The target is a winged helix-turn-helix domain-containing protein from Bacillales, and the binder is a 91-residue minibinder.

Target sequence: EEQLVIGDLTLQQAYMEVIVNDKTMMLPNKEFQLLFLLATNKKQILTREHLIEKISGFDYEGDERTVDVHIKRLRQRLAQLHSNVTIKTVRGQGYNV

Starting design: MILFKVFDKNGKFLFELTTENAEEIYEKAKASGKFTEEELDNIYTAASLAGNFVLNEDNPKFMDHYAEKMSSGPYEMDYPGFTIKAERIDQ

The two are predicted to dock like this:
Amino acid sequence: EEQLVIGDLTLQQAYMEVIVNDKTMMLPNKEFQLLFLLATNKKQILTREHLIEKISGFDYEGDERTVDVHIKRLRQRLAQLHSNVTIKTVRGQGYNV
Amino acid sequence: MILFKVFDKNGKFLFELTTENAEEIYEKAKASGKFTEEELDNIYTAASLAGNFVLNEDNPKFMDHYAEKMSSGPYEMDYPGFTIKAERIDQ
């Protein structure tokens, strides 16, 4: 099954799509990959370096600052959807959900 | 490579860029000095989503799912105040 459920989010990998209740939203490729990776490893702290290494897609070589920008944008998406899922920053280490 | 073209709400051409990275579209728009932070975030989002369609143009599951938003040729994303079109360039 290509879905992953975390909190009130359903992630549909085939469509780069998230669903919260009756709202759906296609995410930018990098943001979807980030969210999917964090959700797959829920409660684990993933370092910025690890996130950069695992993310692929839109022909982009990222650095650690690029991950932070994608996380900022992703948080905005979750807020727009009124999701109960929070991406946590673990200072000096990385991110988890 | 993807050719991005950005237009205002009236269909006036603003700029274009050939790139594989939507962040470069953001940076070009930011460097122009013509856009607010909100508009820049929206430009990144629109370019990235248009890029999603280009990246998946050979994926029938993806394309069938989004059939009502799909057109052949340049992929188009509308936001308040601007439109972005994207098209794959392999030359």
């Amino acid at each position: 099954e290509e879905q992953l459920v975390i909190g009130d989010l359903t992630l549909q990998q085939a469509y780069m799509e998230v669903i919260v209740n009756d709202k759906t939203m296609m995410l930018p490729n990098k943001e979807f990959q980030l969210l999917f990776l964090l959700a797959t490893n829920k409660k684990q702290i993933l370092t910025r370096e690890h996130l950069i290494e695992k993310i692929s897609g839109f022909d982009y070589e990222g650095d650690e600052r690029t991950v932070d920008v994608h996380i900022k944008r992703l948080r905005q998406r979750l807020a727009q959807l009124h999701s109960n899922v929070t991406i946590k920053t673990v200072r000096g280490q990385g991110y988890n959900v | 490579m993807i050719l991005f073209k950005v237009f205002d709400k009236n269909g006036k051409f603003l700029f274009e860029l050939t790139t594989e990275n939507a962040e470069e579209i953001y940076e070009k728009a930011k460097a122009s000095g013509k856009f607010t932070e909100e508009e820049l975030d929206n430009i990144y989002t629109a370019a990235s989503l248009a890029g999603n369609f280009v990246l998946n143009e050979d994926n029938p599951k993806f394309m069938d799912h989004y059939a009502e938003k799909m057109s052949s040729g340049p992929y188009e994303m509308d936001y308040p105040g601007f439109t972005i079109k994207a098209e794959r360039i392999d030359q």

The binder sits on the target mainly through helices 2 and 3. From helix 2, S48, L49, N52 and F53 cover the target's M26 to N29 stretch, while Y44 and T45 reach its R73 and R77. From helix 3, K61, F62, H65 and Y66 gather around the target's Y15. On helix 1, E23 forms a salt bridge with the target's R73.

Every structure and binding outcome here is a computed estimate, and none has been measured.

## Design 1: F62W

The binder's F62, on helix 3, rests against the target's Y15, M16 and M26. After F62W, how well does this binder bind?

Prediction: Probably about as well as before. Tryptophan keeps Y15 and M26 and trades M16 for A14, while the binder's N52 and K61 give up some contact. A larger aromatic ring seems tolerable here, but we keep the starting design.

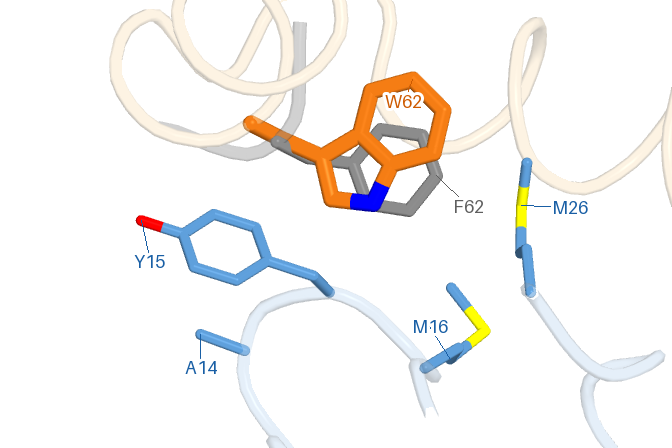
F62W beside the target's A14, Y15, M16 and M26, with the old side chain gray, the new one orange and target residues blue. Dashes in these pictures mark polar contacts in a single prediction; the text follows the consensus of the predictions, so the two can differ.

## Design 2: S48V

On helix 2, the binder's S48 lies against the target's P28. Is binding better after S48V, or not?

Prediction: Not. It's far worse. No reliable bound arrangement emerges. Branched valine may be too bulky for the space against the proline ring.

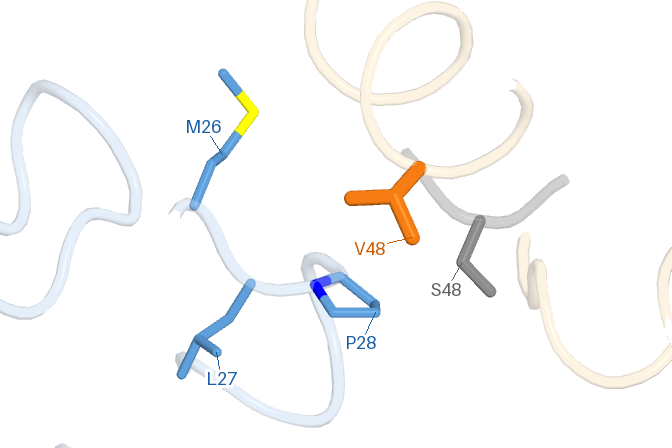
S48V near the target's M26, L27 and P28.

## Design 3: A22E

The binder's A22, on helix 1, has no lasting contact with the target. Could A22E cost the binder some of its grip?

Prediction: No, the grip tightens. Glutamate makes no lasting contact either. Elsewhere, the binder's L55 settles against the target's N29, and its K61 leaves A14 and Y15. The effect may be indirect, as the contacts offer no clear cause. This becomes the working design.

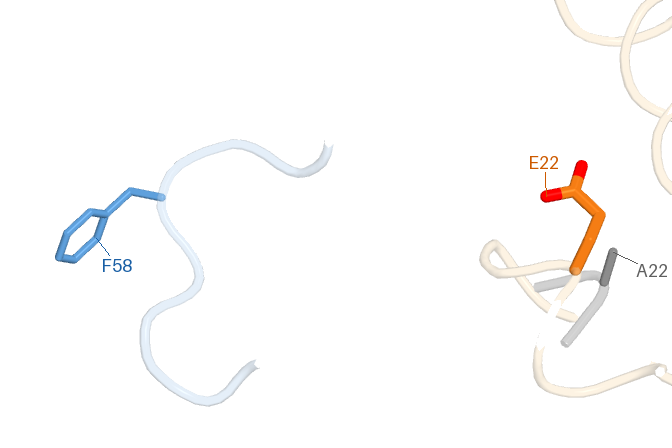
A22E with the target's F58.

## Design 4: Y66F

The binder's Y66, on helix 3, leans on the target's Y15 and M26 and hydrogen-bonds to E17 and the Y15 backbone. Tighter or looser binding after Y66F?

Prediction: Neither, really. The hydrogen bonds go with the hydroxyl, but the ring lies against Y15, E17 and M26, and the binder's K61 returns to A14 and Y15. The ring apparently does most of the work. The working design stands.

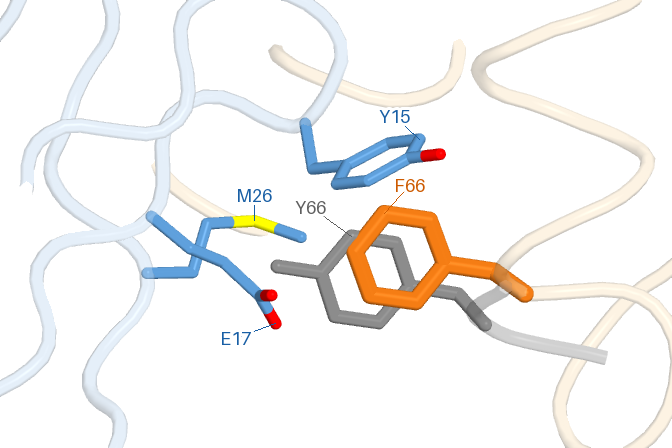
Y66F among the target's Y15, E17 and M26.

## Design 5: K61I

The binder's K61, on helix 3, makes a salt bridge with the target's E2. With K61I, is binding tightened or loosened?

Prediction: Seemingly neither. Isoleucine gives up the bridge and rests on the target's Y15. Either the bridge is worth little or the nonpolar contact makes up for it. We keep lysine.

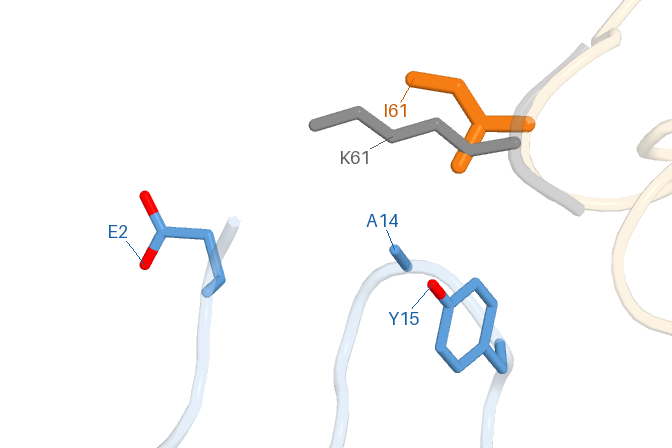
K61I near the target's E2, A14 and Y15.

## Design 6: F62Y

Return to the binder's F62, against the target's Y15, M16 and M26. After F62Y, how well does this binder bind?

Prediction: Probably less well than before. Tyrosine holds only Y15, and the binder's N52 loses M26. Since tryptophan fits, size alone is an unlikely cause. More likely, the hydroxyl is unwelcome beside the nonpolar methionines.

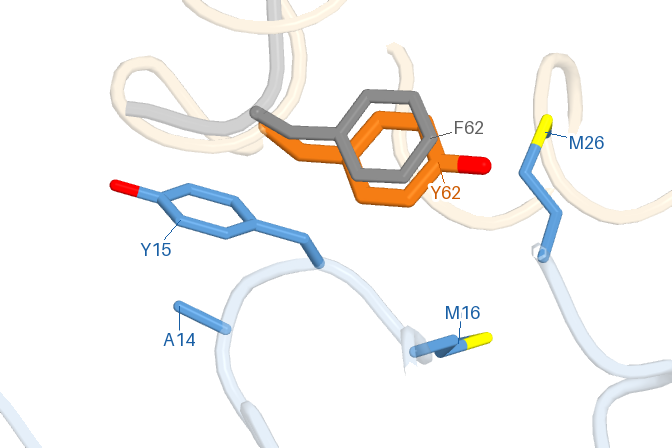
F62Y beside the target's A14, Y15, M16 and M26.

## Design 7: N52D

The binder's N52, on helix 2, touches the target's M16 and M26 and hydrogen-bonds to the backbone of L27 and N29. Is binding better after N52D, or not?

Prediction: Not. It's worse. Aspartate keeps M16 and N29 but loses M26 and the L27 bond. The binder's L55 also leaves N29, though its K61 regains Y15. Asparagine can both donate and accept hydrogen bonds, whereas aspartate only accepts, which probably explains the missing bond.

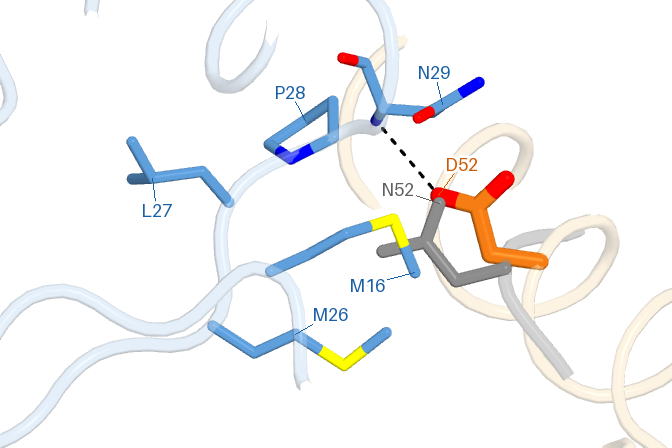
N52D with the target's M16 and M26 through N29.

## Design 8: F62S

The binder's F62 spans the target's Y15, M16 and M26. Could F62S cost the binder some of its grip?

Prediction: Yes, the grip loosens drastically. The model cannot place the binder with confidence. Small, polar serine presumably leaves a hollow where the ring sat.

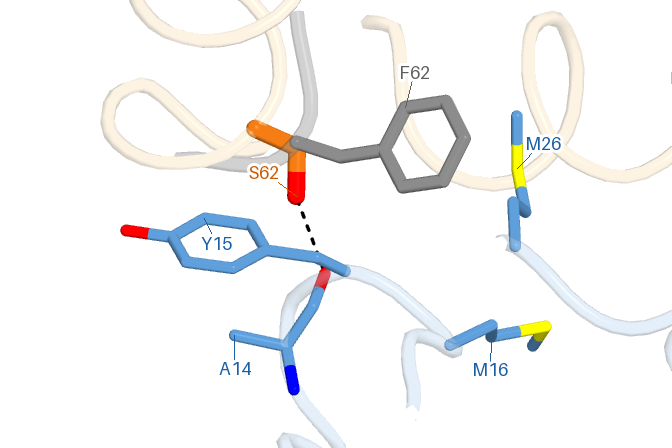
F62S with the target's A14, Y15, M16 and M26.

## Design 9: L49M and K61S

The binder's L49, on helix 2, covers the target's M26, L27 and P28, and its K61 pairs with the target's E2. Tighter or looser binding after L49M and K61S?

Prediction: Looser. Methionine keeps leucine's partners, serine trades the salt bridge for a hydrogen bond to the target's Y15, and the binder's F62 loses M16. The packing may be less snug, but we cannot tell which swap is responsible.

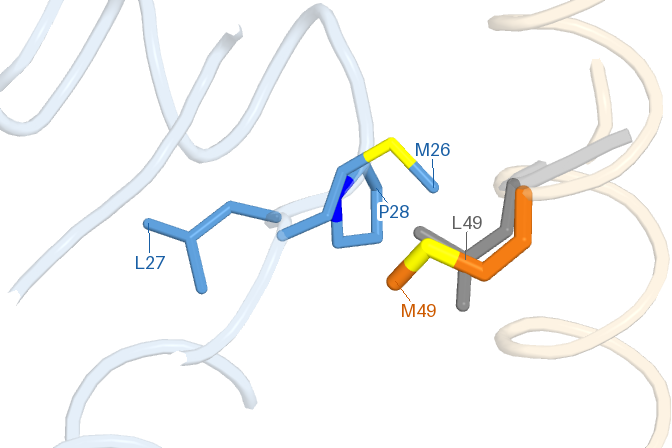
L49M against the target's M26, L27 and P28.

## Design 10: F62Q

Consider the binder's F62 again, lying on the target's Y15, M16 and M26. With F62Q, is binding tightened or loosened?

Prediction: Greatly loosened, by the look of it. Glutamine touches Y15 and hydrogen-bonds to the target's A14 backbone, but abandons the methionines. The binder's N52 loses M26, its L55 loses N29, and its Y66 loses the Y15 backbone bond. A new hydrogen bond seems a poor substitute for nonpolar packing.

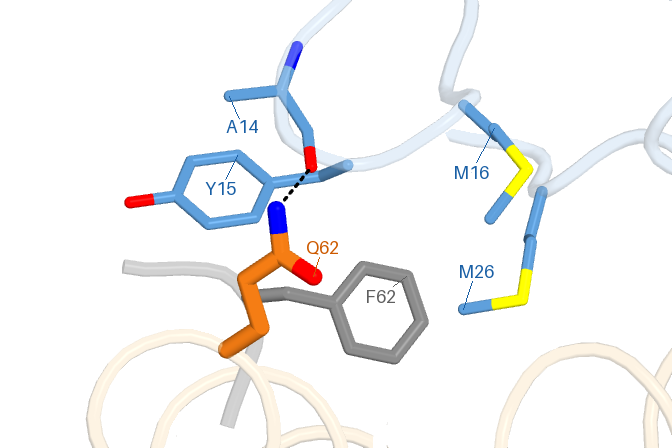
F62Q beside the target's A14, Y15, M16 and M26.

## Design 11: F62D

The working design still has F62 on the target's Y15, M16 and M26. After F62D, how well does this binder bind?

Prediction: Probably far less well than before. The computed complex has no dependable arrangement. Aspartate removes the ring and would bring a charge into a greasy patch, both likely costly.

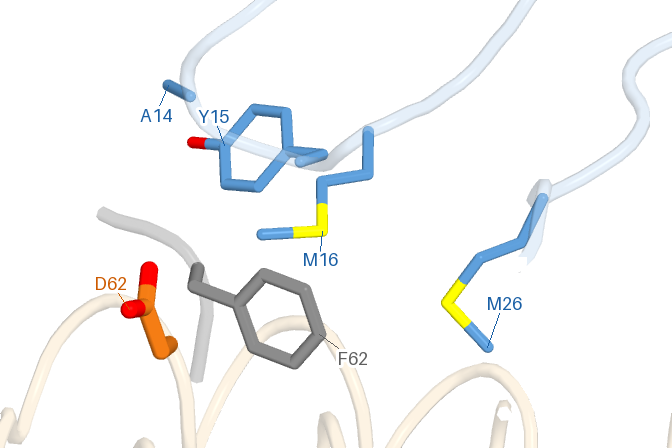
F62D with the target's A14, Y15, M16 and M26.

## Design 12: Y26R and D41E

The binder's Y26, on helix 1, only grazes the target's R73, and its D41, on helix 2, has no regular partner. Is binding better after Y26R and D41E, or not?

Prediction: Better, yes. The new arginine makes no lasting contact, while E41 forms a salt bridge with the target's R73. Glutamate's extra carbon plausibly supplies the reach, though neither swap is tested alone. Both join A22E in the working design.

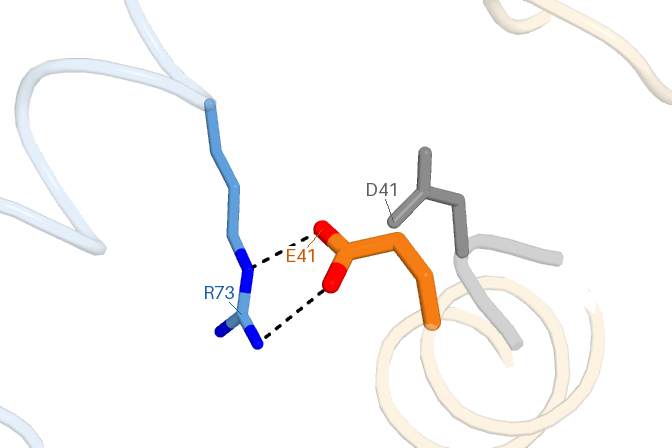
D41E and the target's R73.

## Design 13: E57R and Y75N

Neither the binder's E57, in a loop, nor its Y75, on strand 3, stays in touch with the target. Could E57R and Y75N cost the binder some of its grip?

Prediction: Yes, the grip loosens. The new residues find no partner either, and the binder's L55 slips off the target's N29. The contacts do not show why, though the binder's own fold may be disturbed.

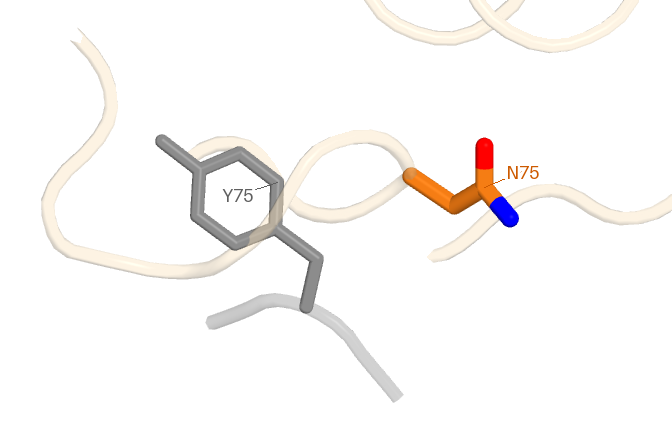
Y75N, with the old binder laid onto the new pose and no target residue close enough to draw.

## Design 14: L40A and S48A

On helix 2, the binder's L40 has no regular target partner, and its S48 meets the target's P28. Tighter or looser binding after L40A and S48A?

Prediction: Neither, really. A40 stays uninvolved and A48 still meets P28. Set beside the valine result, this suggests that position 48 needs smallness more than a hydroxyl. Neither swap is kept.

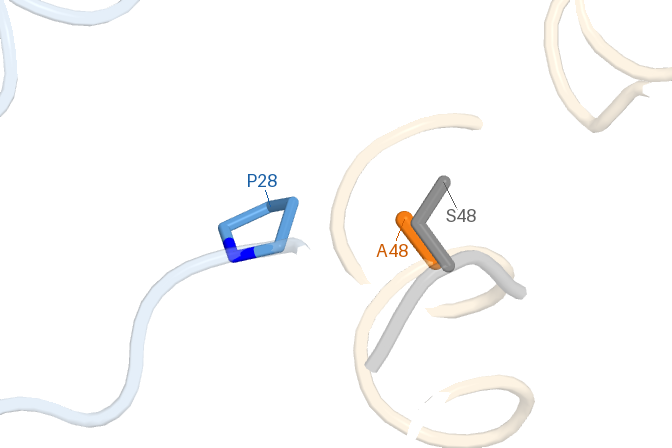
S48A against the target's P28.

## Design 15: L49F and F53M

On helix 2, the binder's L49 covers the target's M26, L27 and P28, and its F53 also presses on M26. With L49F and F53M, is binding tightened or loosened?

Prediction: Greatly loosened, by the look of it. Both positions keep their partners, but the binder's F62 loses M26 and its Y66 loses the hydrogen bond to the target's E17. Reshaping helix 2's surface may displace helix 3, though the swaps cannot be judged separately.

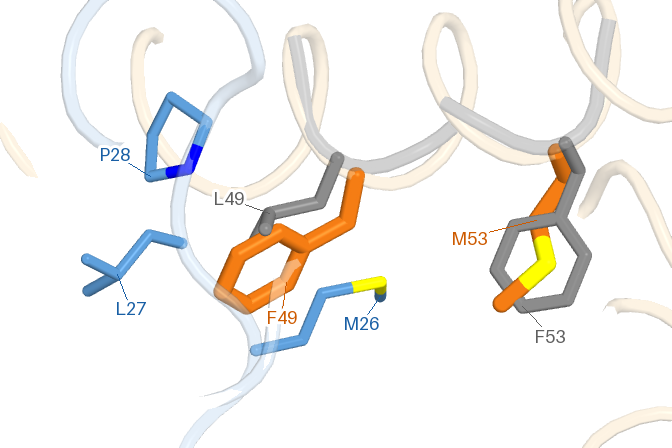
L49F and F53M over the target's M26, L27 and P28.

## Design 16: N10D and S48A

The binder's N10 is a loop residue with no lasting target contact, and its S48 rests on the target's P28. After N10D and S48A, how well does this binder bind?

Prediction: Probably about as well as before. D10 finds no partner, and alanine again fits against P28. The binder's Y66 loses its bond to the target's E17, which Y66F already suggested is dispensable. The working design stands.

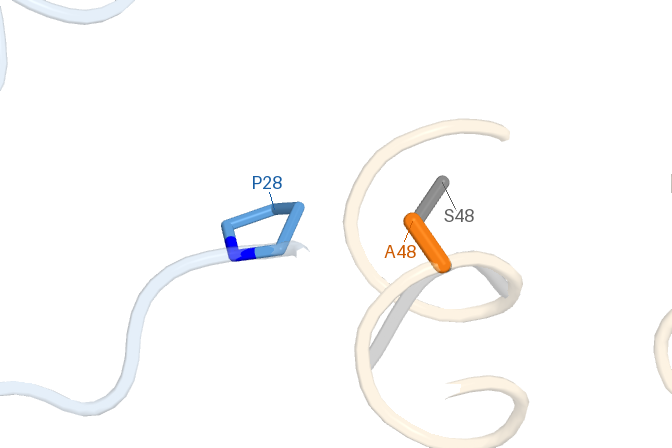
S48A beside the target's P28.

## Design 17: D90E

The binder's D90, in its tail, does not engage the target. Is binding better after D90E, or not?

Prediction: Not better; unchanged. Glutamate carries the same charge and, here, its extra length reaches nothing on the target. We keep aspartate.

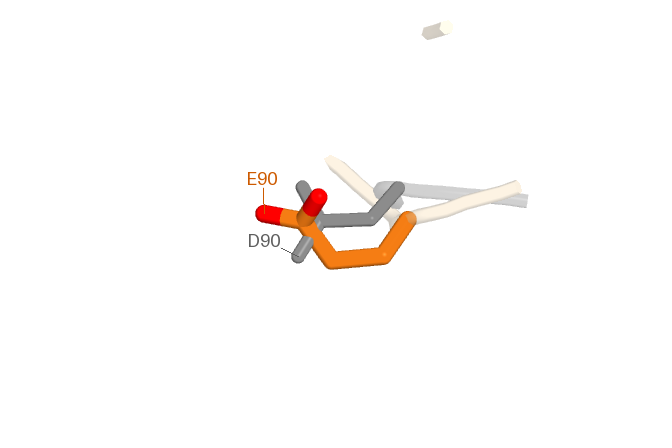
D90E, with no target residue close enough to draw.

## Design 18: I89V

The binder's I89, on strand 4, has no target partner. Could I89V cost the binder some of its grip?

Prediction: No, the grip stays as before. Valine also sits apart from the target and, being branched like isoleucine, probably suits the strand equally. We keep isoleucine.

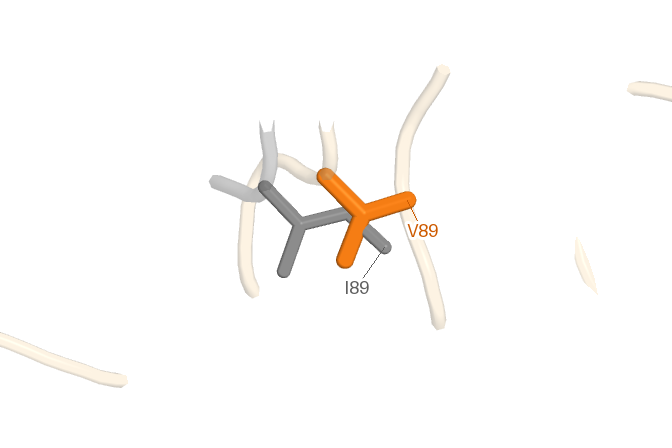
I89V, with no target residue in range.

## Design 19: D78T and D90E

The binder's D78, on strand 3, and its D90 both lie off the interface. Tighter or looser binding after D78T and D90E?

Prediction: Neither, really. Neither replacement engages the target, which likely explains the indifference. The working design stands.

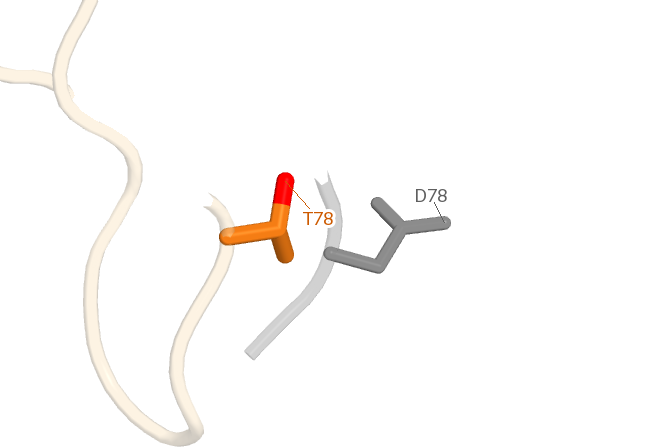
D78T, with the old binder laid onto the new pose and no target residue in range.

## What this target wants

The best design overall is design 12, carrying A22E, Y26R and D41E. It is predicted to bind far better than the start, and its interface is modelled with confidence.

Final design: MILFKVFDKNGKFLFELTTENEEEIREKAKASGKFTEEELENIYTAASLAGNFVLNEDNPKFMDHYAEKMSSGPYEMDYPGFTIKAERIDQ

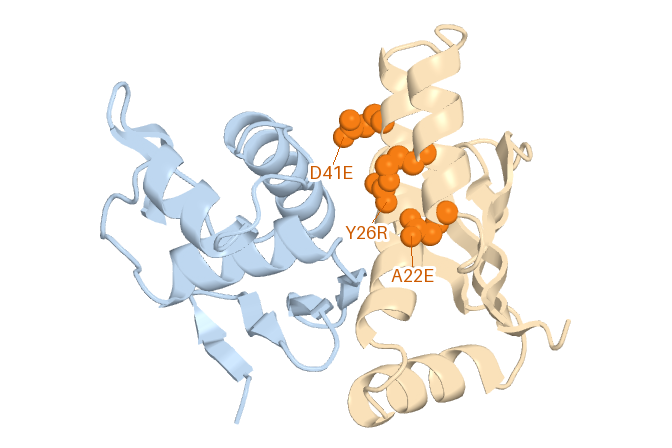
The final complex, with the target pale blue, the binder pale orange and the changed side chains as orange spheres.

The predictions favor a nonpolar core over the target's Y15, M16 and M26 to P28. Binder position 62 needs a large, hydrophobic aromatic, phenylalanine or tryptophan. Position 66 does equally well with tyrosine or phenylalanine, and 48 should stay as small as serine or alanine. L49 and F53 are best retained, although they were only changed in paired swaps.

Around that core, the predictions favor the binder's N52 for bonding to the target's backbone, and E41, within reach of the target's R73, alongside E22 and R26. The binder's T45, L55 and H65 complete the interface, untested by any swap.

The things to avoid, by these predictions, are a polar or charged group at 62, even tyrosine's hydroxyl, branched bulk at 48 and aspartate at 52. Conservative swaps away from the interface leave computed binding unchanged, but the loss with E57R and Y75N warns that residues can matter without touching the target.